# Mutating a nanobody against a SnoaL-like domain-containing protein

The target was a bacterial SnoaL-like domain-containing protein.

Target sequence: MHQHSTAALDTALAYHRAWTGRDFDTAMRHVAGGIVCHAPAGRIDGADAFRAFMEPFSRILVGSAVLSAFGDATTALLMYDTETVPVPHAPAAEHLTVHDGRITQLRIIFDRTPFEQARTARDEGKL

Starting nanobody: QVQLVETGGGLVQPGGSLRLSCTASGFTGRILASYWVRQAPGKGLEWLSEILLKSGKTSYADSVKGRFTISRDNAKNTLYLQMNSLQPDDTAVYFCAKLVLLNEEILTVRSYWGQGTQVTVSS

Predicted structure:
């Protein structure tokens, strides 16, 4: 029987399950200390900065469903829908590189314009 | 049939307090978190506070931290929001919600919402 490695996919799905379930302590167990994350707003270096970025986002997530997930021993690709408080339909994709059961690189693709528009509208309302 | 019912809204003067309640029934999936959101007139939704099922950890938006307290009574299936030092810009419809894991295989989560309760802070 041949063993096909999906180690990166397994890690990526465990990470995704944890953060969308608001269990960020478990999510961070899958994240390398030296993670490099490429988000639409810019590069994020290190696990502490990564958590500071992702954990608040997980709190505004009010719904999510994975559309597709693929991966092998070192690389995973996820595409999923989100529903968030400020943006009701925000699809996303992630490319993840995994070494030794930990995510070392993550590229997140999503349209940040609706989030910026929602933030601007809320800030103006406070005035 | 899933139901969330908010009560406790009303008219209050600036500096006043209110306690909102949210009673839940009919849930069949695994509840991951309970939370409060508000919508001020003509504005988008604003996340305010959550309590996580597993850890009981609470979190608050900066706009309400120190003034609002989320809590729960599991025996009554009730979520609370104690709101102190209310100001006119706290005027909004307040919604309770619960994040539920519907399908572990395809990692599907969904929120269920109440119909909301109006809070008005005015002289």

All structures and effects on binding were computational predictions, not measurements.

## Round 1: L52->W/S111->F

In the starting binder, L52 (CDR2) lay against target R22, and S111 (CDR3) hydrogen-bonded to the backbone of target V62. L52->W/S111->F greatly weakened predicted binding, so the start remained the template, the best design so far. No reliable pose emerged; either bulky ring may have crowded the interface.

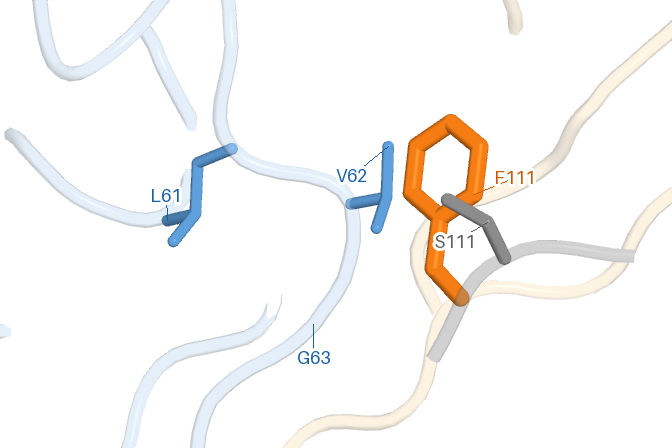
S111->F beside target L61, V62 and G63, with the old side chain gray, the new one orange and target residues blue. Dashes in these pictures mark polar contacts in a single prediction; the description keeps to bonds found in a majority of the models.

## Round 2: L32->H

Binder L32 (CDR1) grazed target G21. In predicted binding, L32->H tied with the template and was not kept. Histidine settled against G21, but lost binder contacts with target V62 and R59 may have offset that gain.

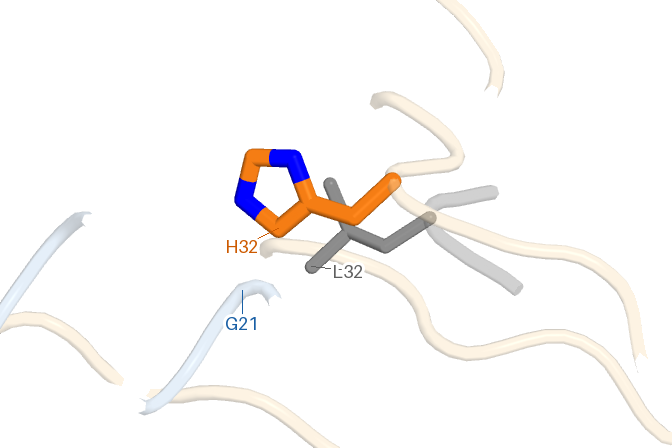
L32->H beside target G21.

## Round 3: G29->Y/L107->Q

Binder G29 (CDR1) had no lasting target contact, while L107 (CDR3) touched target H16, R17 and V66. G29->Y/L107->Q made a better predicted binder, which became the template. Q107 hydrogen-bonded to T20 and the R17 backbone in a target helix, and Y29 found no regular partner. Neither mutation could be credited alone.

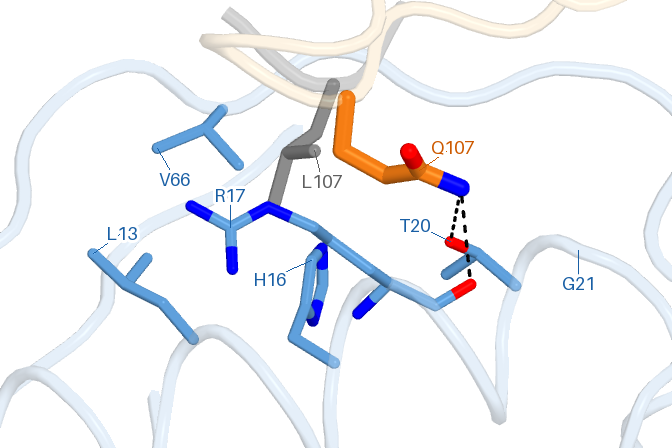
L107->Q among target H16, R17, T20 and V66.

## Round 4: Q107->L/S111->M

Binder Q107 hydrogen-bonded to target R17 and T20, and binder S111 to target V62. With Q107->L/S111->M, predicted binding fell far below the template's. The binder could not be placed reliably, as in round 1, suggesting that position 111 had little room for a large side chain.

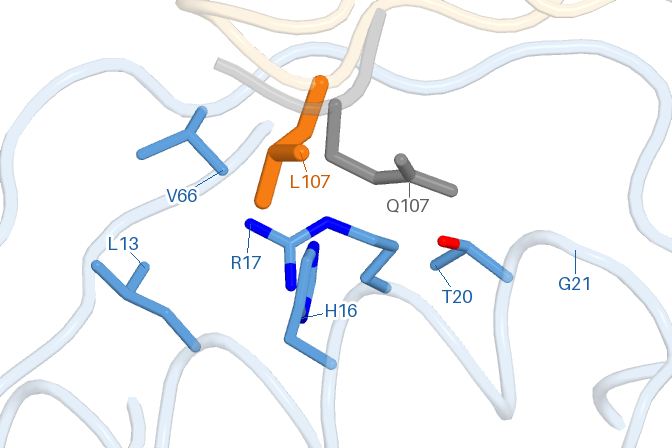
Q107->L among target H16, R17, T20 and V66.

## Round 5: L32->Q

Binder L32 still only brushed target G21. Relative to the template, L32->Q weakened the modelled association. Glutamine touched G21 just as lightly, while binder W47 and S59 lost packing elsewhere, so the effect may have been indirect.

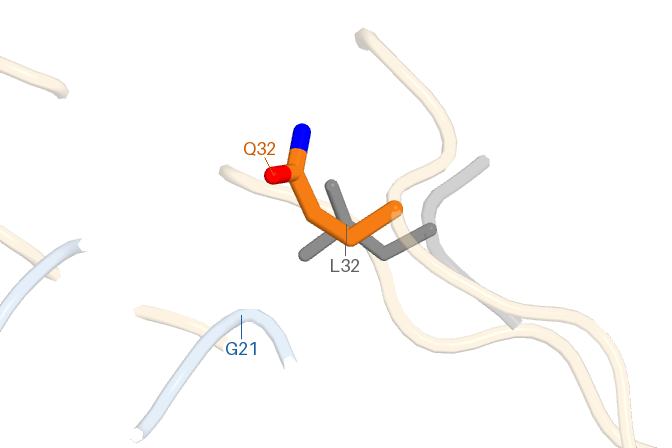
L32->Q beside target G21.

## Round 6: S59->R

Binder S59 (CDR2) rested against the target's own R59, in a helix. S59->R sharply decreased predicted affinity. The new arginine formed a salt bridge with target E55 but sat near target R51 and R59, and binder W47 lost contacts. Charge repulsion probably outweighed the bridge.

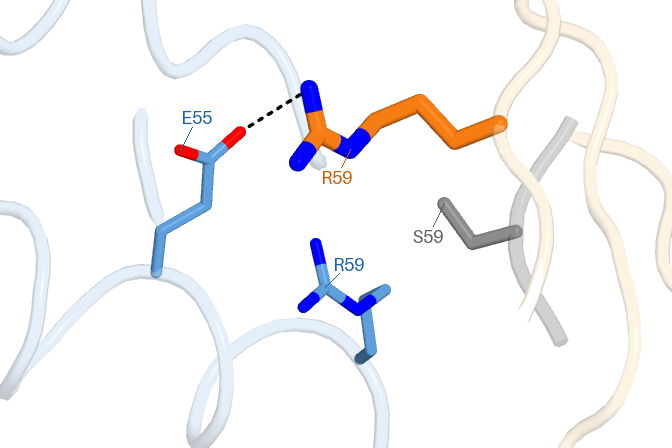
Binder S59->R beside target E55 and R59.

## Round 7: L32->S

Binder L32, at the edge of target G21, was exchanged for a small polar residue. L32->S weakened predicted binding. Serine sat against G21, but binder Q107 lost its hydrogen bond to target R17. Perhaps leucine and histidine supported the binder's loops better than serine or flexible glutamine did.

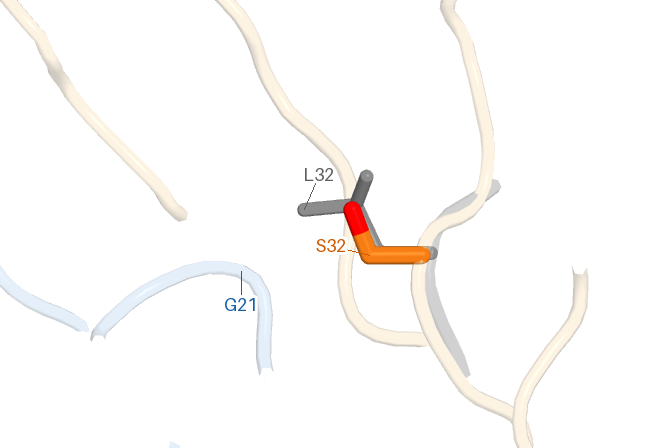
L32->S beside target G21.

## Round 8: L52->H

Binder L52 leaned on R22 in a target loop. L52->H made a much poorer predicted binder than the template. Histidine touched target R22 and D23 and hydrogen-bonded to the G21 backbone, yet binder W47 and E50 lost packing elsewhere. The local gains seemingly came at the expense of the wider fit.

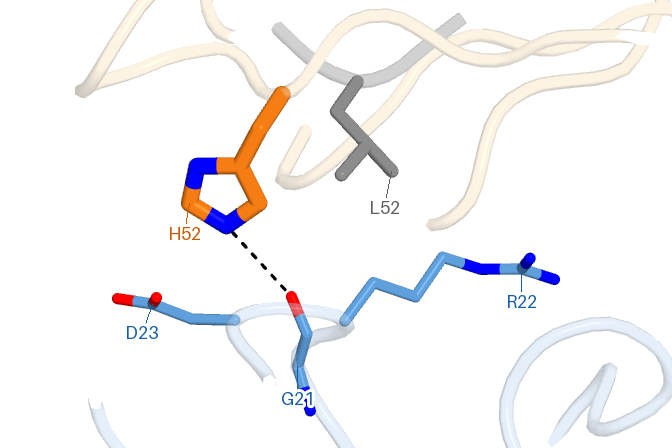
L52->H beside target G21, R22 and D23.

## Round 9: Q107->D

Binder Q107 hydrogen-bonded to target T20 and the R17 backbone. Q107->D brought predicted binding down from the template's level. Aspartate still touched R17 but lost both bonds and formed no salt bridge. It was probably too short, and its carboxylate could not donate hydrogen bonds.

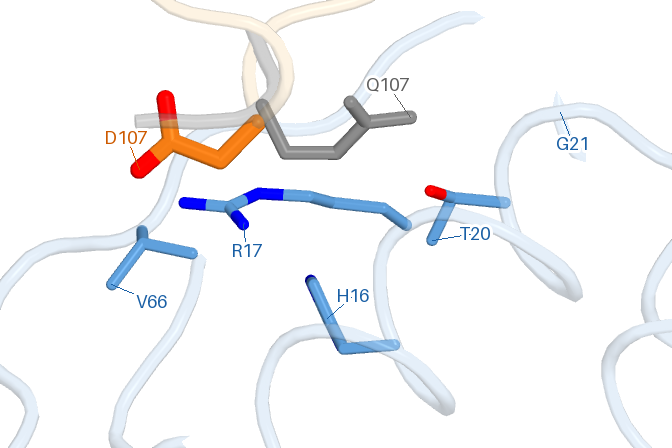
Q107->D among target H16, R17, T20 and V66.

## Round 10: T108->V

Binder T108 (CDR3) skimmed S64 and A65 on a target strand. T108->V did not appreciably alter the modelled association, and the template stayed. Valine, similar in shape, made the same faint contacts, suggesting that the threonine hydroxyl contributed little.

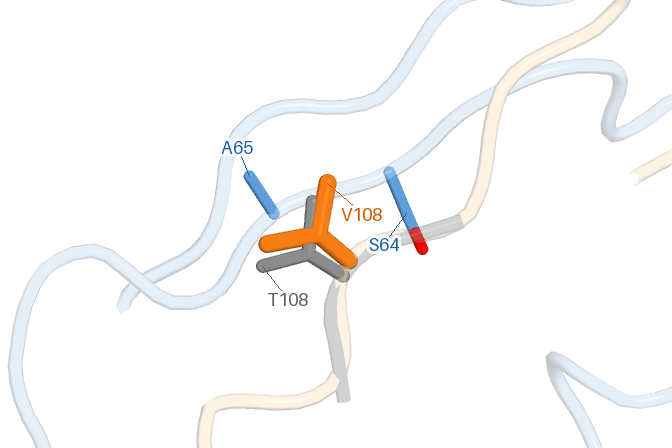
T108->V beside target S64 and A65.

## Round 11: E50->Q

Binder E50 (CDR2) formed a salt bridge with target R22 and touched target R59. E50->Q increased predicted affinity and entered the template. Glutamine lay against R22 and hydrogen-bonded to its backbone, while binder Y35 left target V62 and also bonded to R22. This network apparently outweighed the salt bridge and some lost contacts of binder W47.

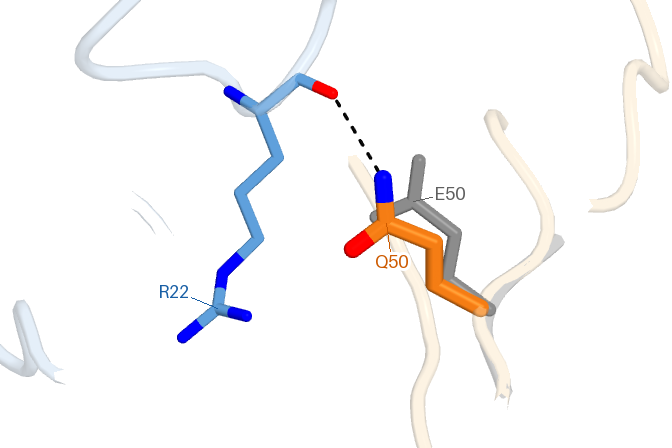
E50->Q beside target R22, with the old binder laid onto the new pose.

## Round 12: Q107->L

In the new template, binder Q107 touched target R17 without its earlier hydrogen bonds. Q107->L had essentially no effect on predicted binding and was not kept. Leucine spread across target H16, R17 and V66, apparently an even trade. This pointed toward S111->M as the problem in round 4, although the template had since changed.

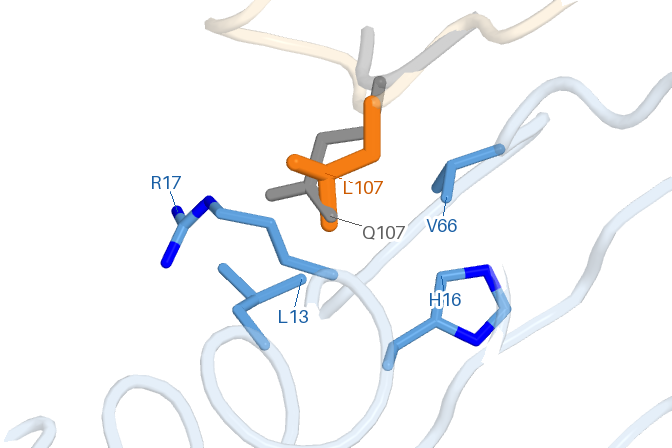
Q107->L among target L13, H16, R17 and V66.

## Round 13: S111->G

Binder S111 nestled against target V62 and paired with it backbone to backbone. Against S111->G, the template held the advantage in predicted binding. Glycine kept the hydrogen bond but lost the packing, and binder I106 lost its backbone bond to target V66. Added flexibility may have loosened CDR3 along the target strand.

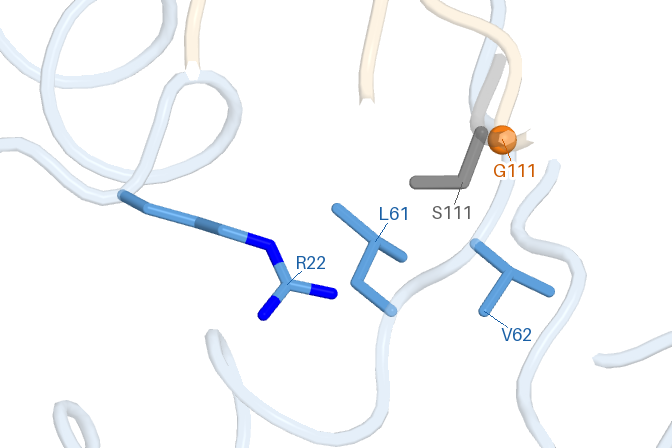
S111->G with target R22, L61 and V62.

## Round 14: T108->R

Binder T108 now rested on target A65. T108->R made a better predicted binder and was carried forward. Arginine rested on the same residue, so the contacts did not explain the gain.

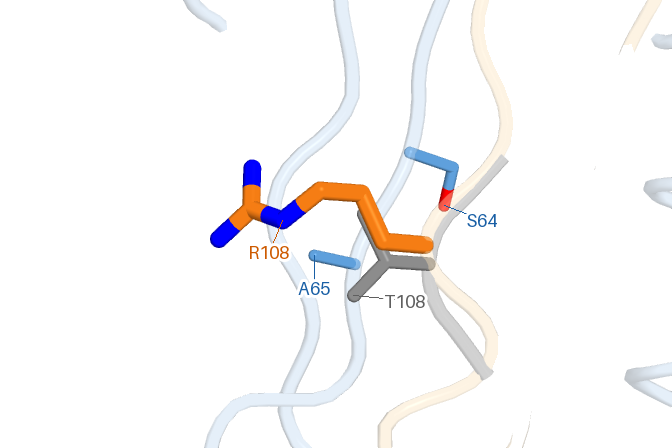
T108->R beside target S64 and A65.

## Round 15: Q50->E/L52->N

Binder Q50 hydrogen-bonded to target R22, and binder L52 covered target R22 and D23. With Q50->E/L52->N, predicted binding dropped below the template's. Glutamate regained the salt bridge but lost the backbone bond, and asparagine scarcely reached the target loop. Both changes plausibly hurt, though their shares were not separated.

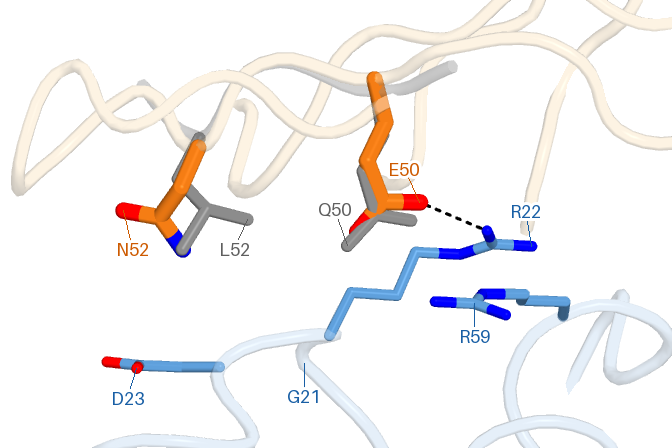
Q50->E/L52->N with target G21, R22, D23 and R59.

## Round 16: L99->S/R110->Y

In CDR3, binder L99 pressed on target G21 and R22, and binder R110 formed a salt bridge with target E83. L99->S/R110->Y weakened the modelled association relative to the template. Both new residues made only glancing contacts, although binder R108 took up a bridge to E83. Lost packing, lost charge or both could have been responsible.

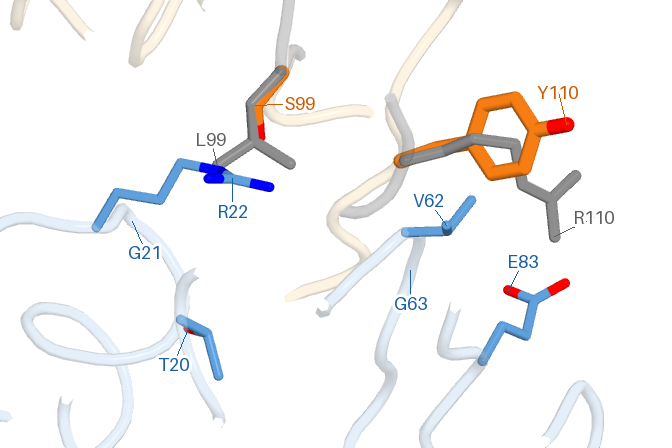
L99->S/R110->Y with target G21, R22, V62, G63 and E83.

## Round 17: I106->T/Q107->L

Binder I106 (CDR3) shared a backbone hydrogen bond with target V66, and binder Q107 touched target R17. I106->T/Q107->L increased predicted affinity and was kept. Threonine preserved the bond, and leucine touched both R17 and V66. Because Q107->L alone had tied on an earlier template, the gain may have come from threonine or from the combination.

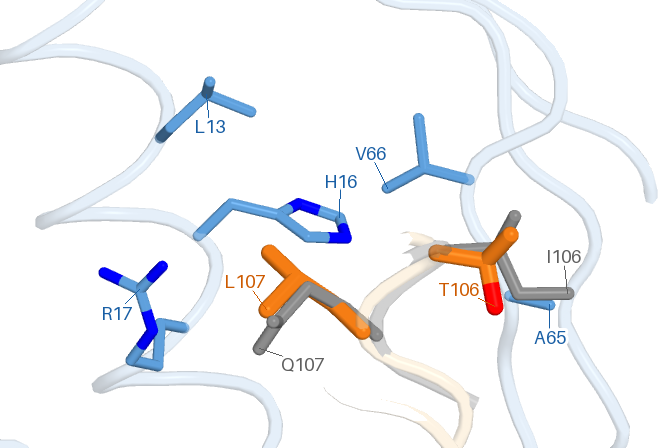
I106->T/Q107->L among target H16, R17, A65 and V66.

## The resulting design: G29->Y/E50->Q/I106->T/T108->R

The round 17 variant was the best overall and was predicted to bind far better than the start, with a confidently modelled interface. Position 107 had returned to its original leucine.

Final nanobody: QVQLVETGGGLVQPGGSLRLSCTASGFTYRILASYWVRQAPGKGLEWLSQILLKSGKTSYADSVKGRFTISRDNAKNTLYLQMNSLQPDDTAVYFCAKLVLLNEETLRVRSYWGQGTQVTVSS

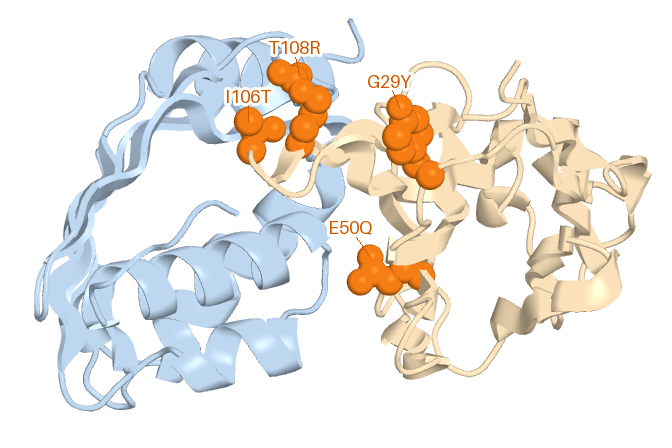
The final complex, with the target pale blue, the binder pale orange and side chains that differ from the start as orange spheres.

## What this target wanted from a binder

The predictions favored a close fit around target R22. Binder Y35 and a neutral amide at position 50 supplied hydrogen bonds, while A33, L52 and L99 supplied nonpolar packing. Nearby, binder K57 formed a salt bridge with target D25.

They also favored CDR3 running along the target strand, with the backbones of binder T106, V109 and S111 bonded to target V66, S64 and V62, respectively. Serine did best at binder position 111 and arginine at 108, while 107 accepted leucine or glutamine. Hydrophobic framework residues L45, W47 and W113 together covered target R59, V62 and V85.

On the binder, the predictions disfavored arginine at 59 near the target's arginines, histidine at 52, aspartate at 107, glycine at 111, and glutamine or serine at 32. Bulky residues at 111, tryptophan or asparagine at 52, and replacing L99 and R110 also looked unfavorable, though these were tested only in double mutations.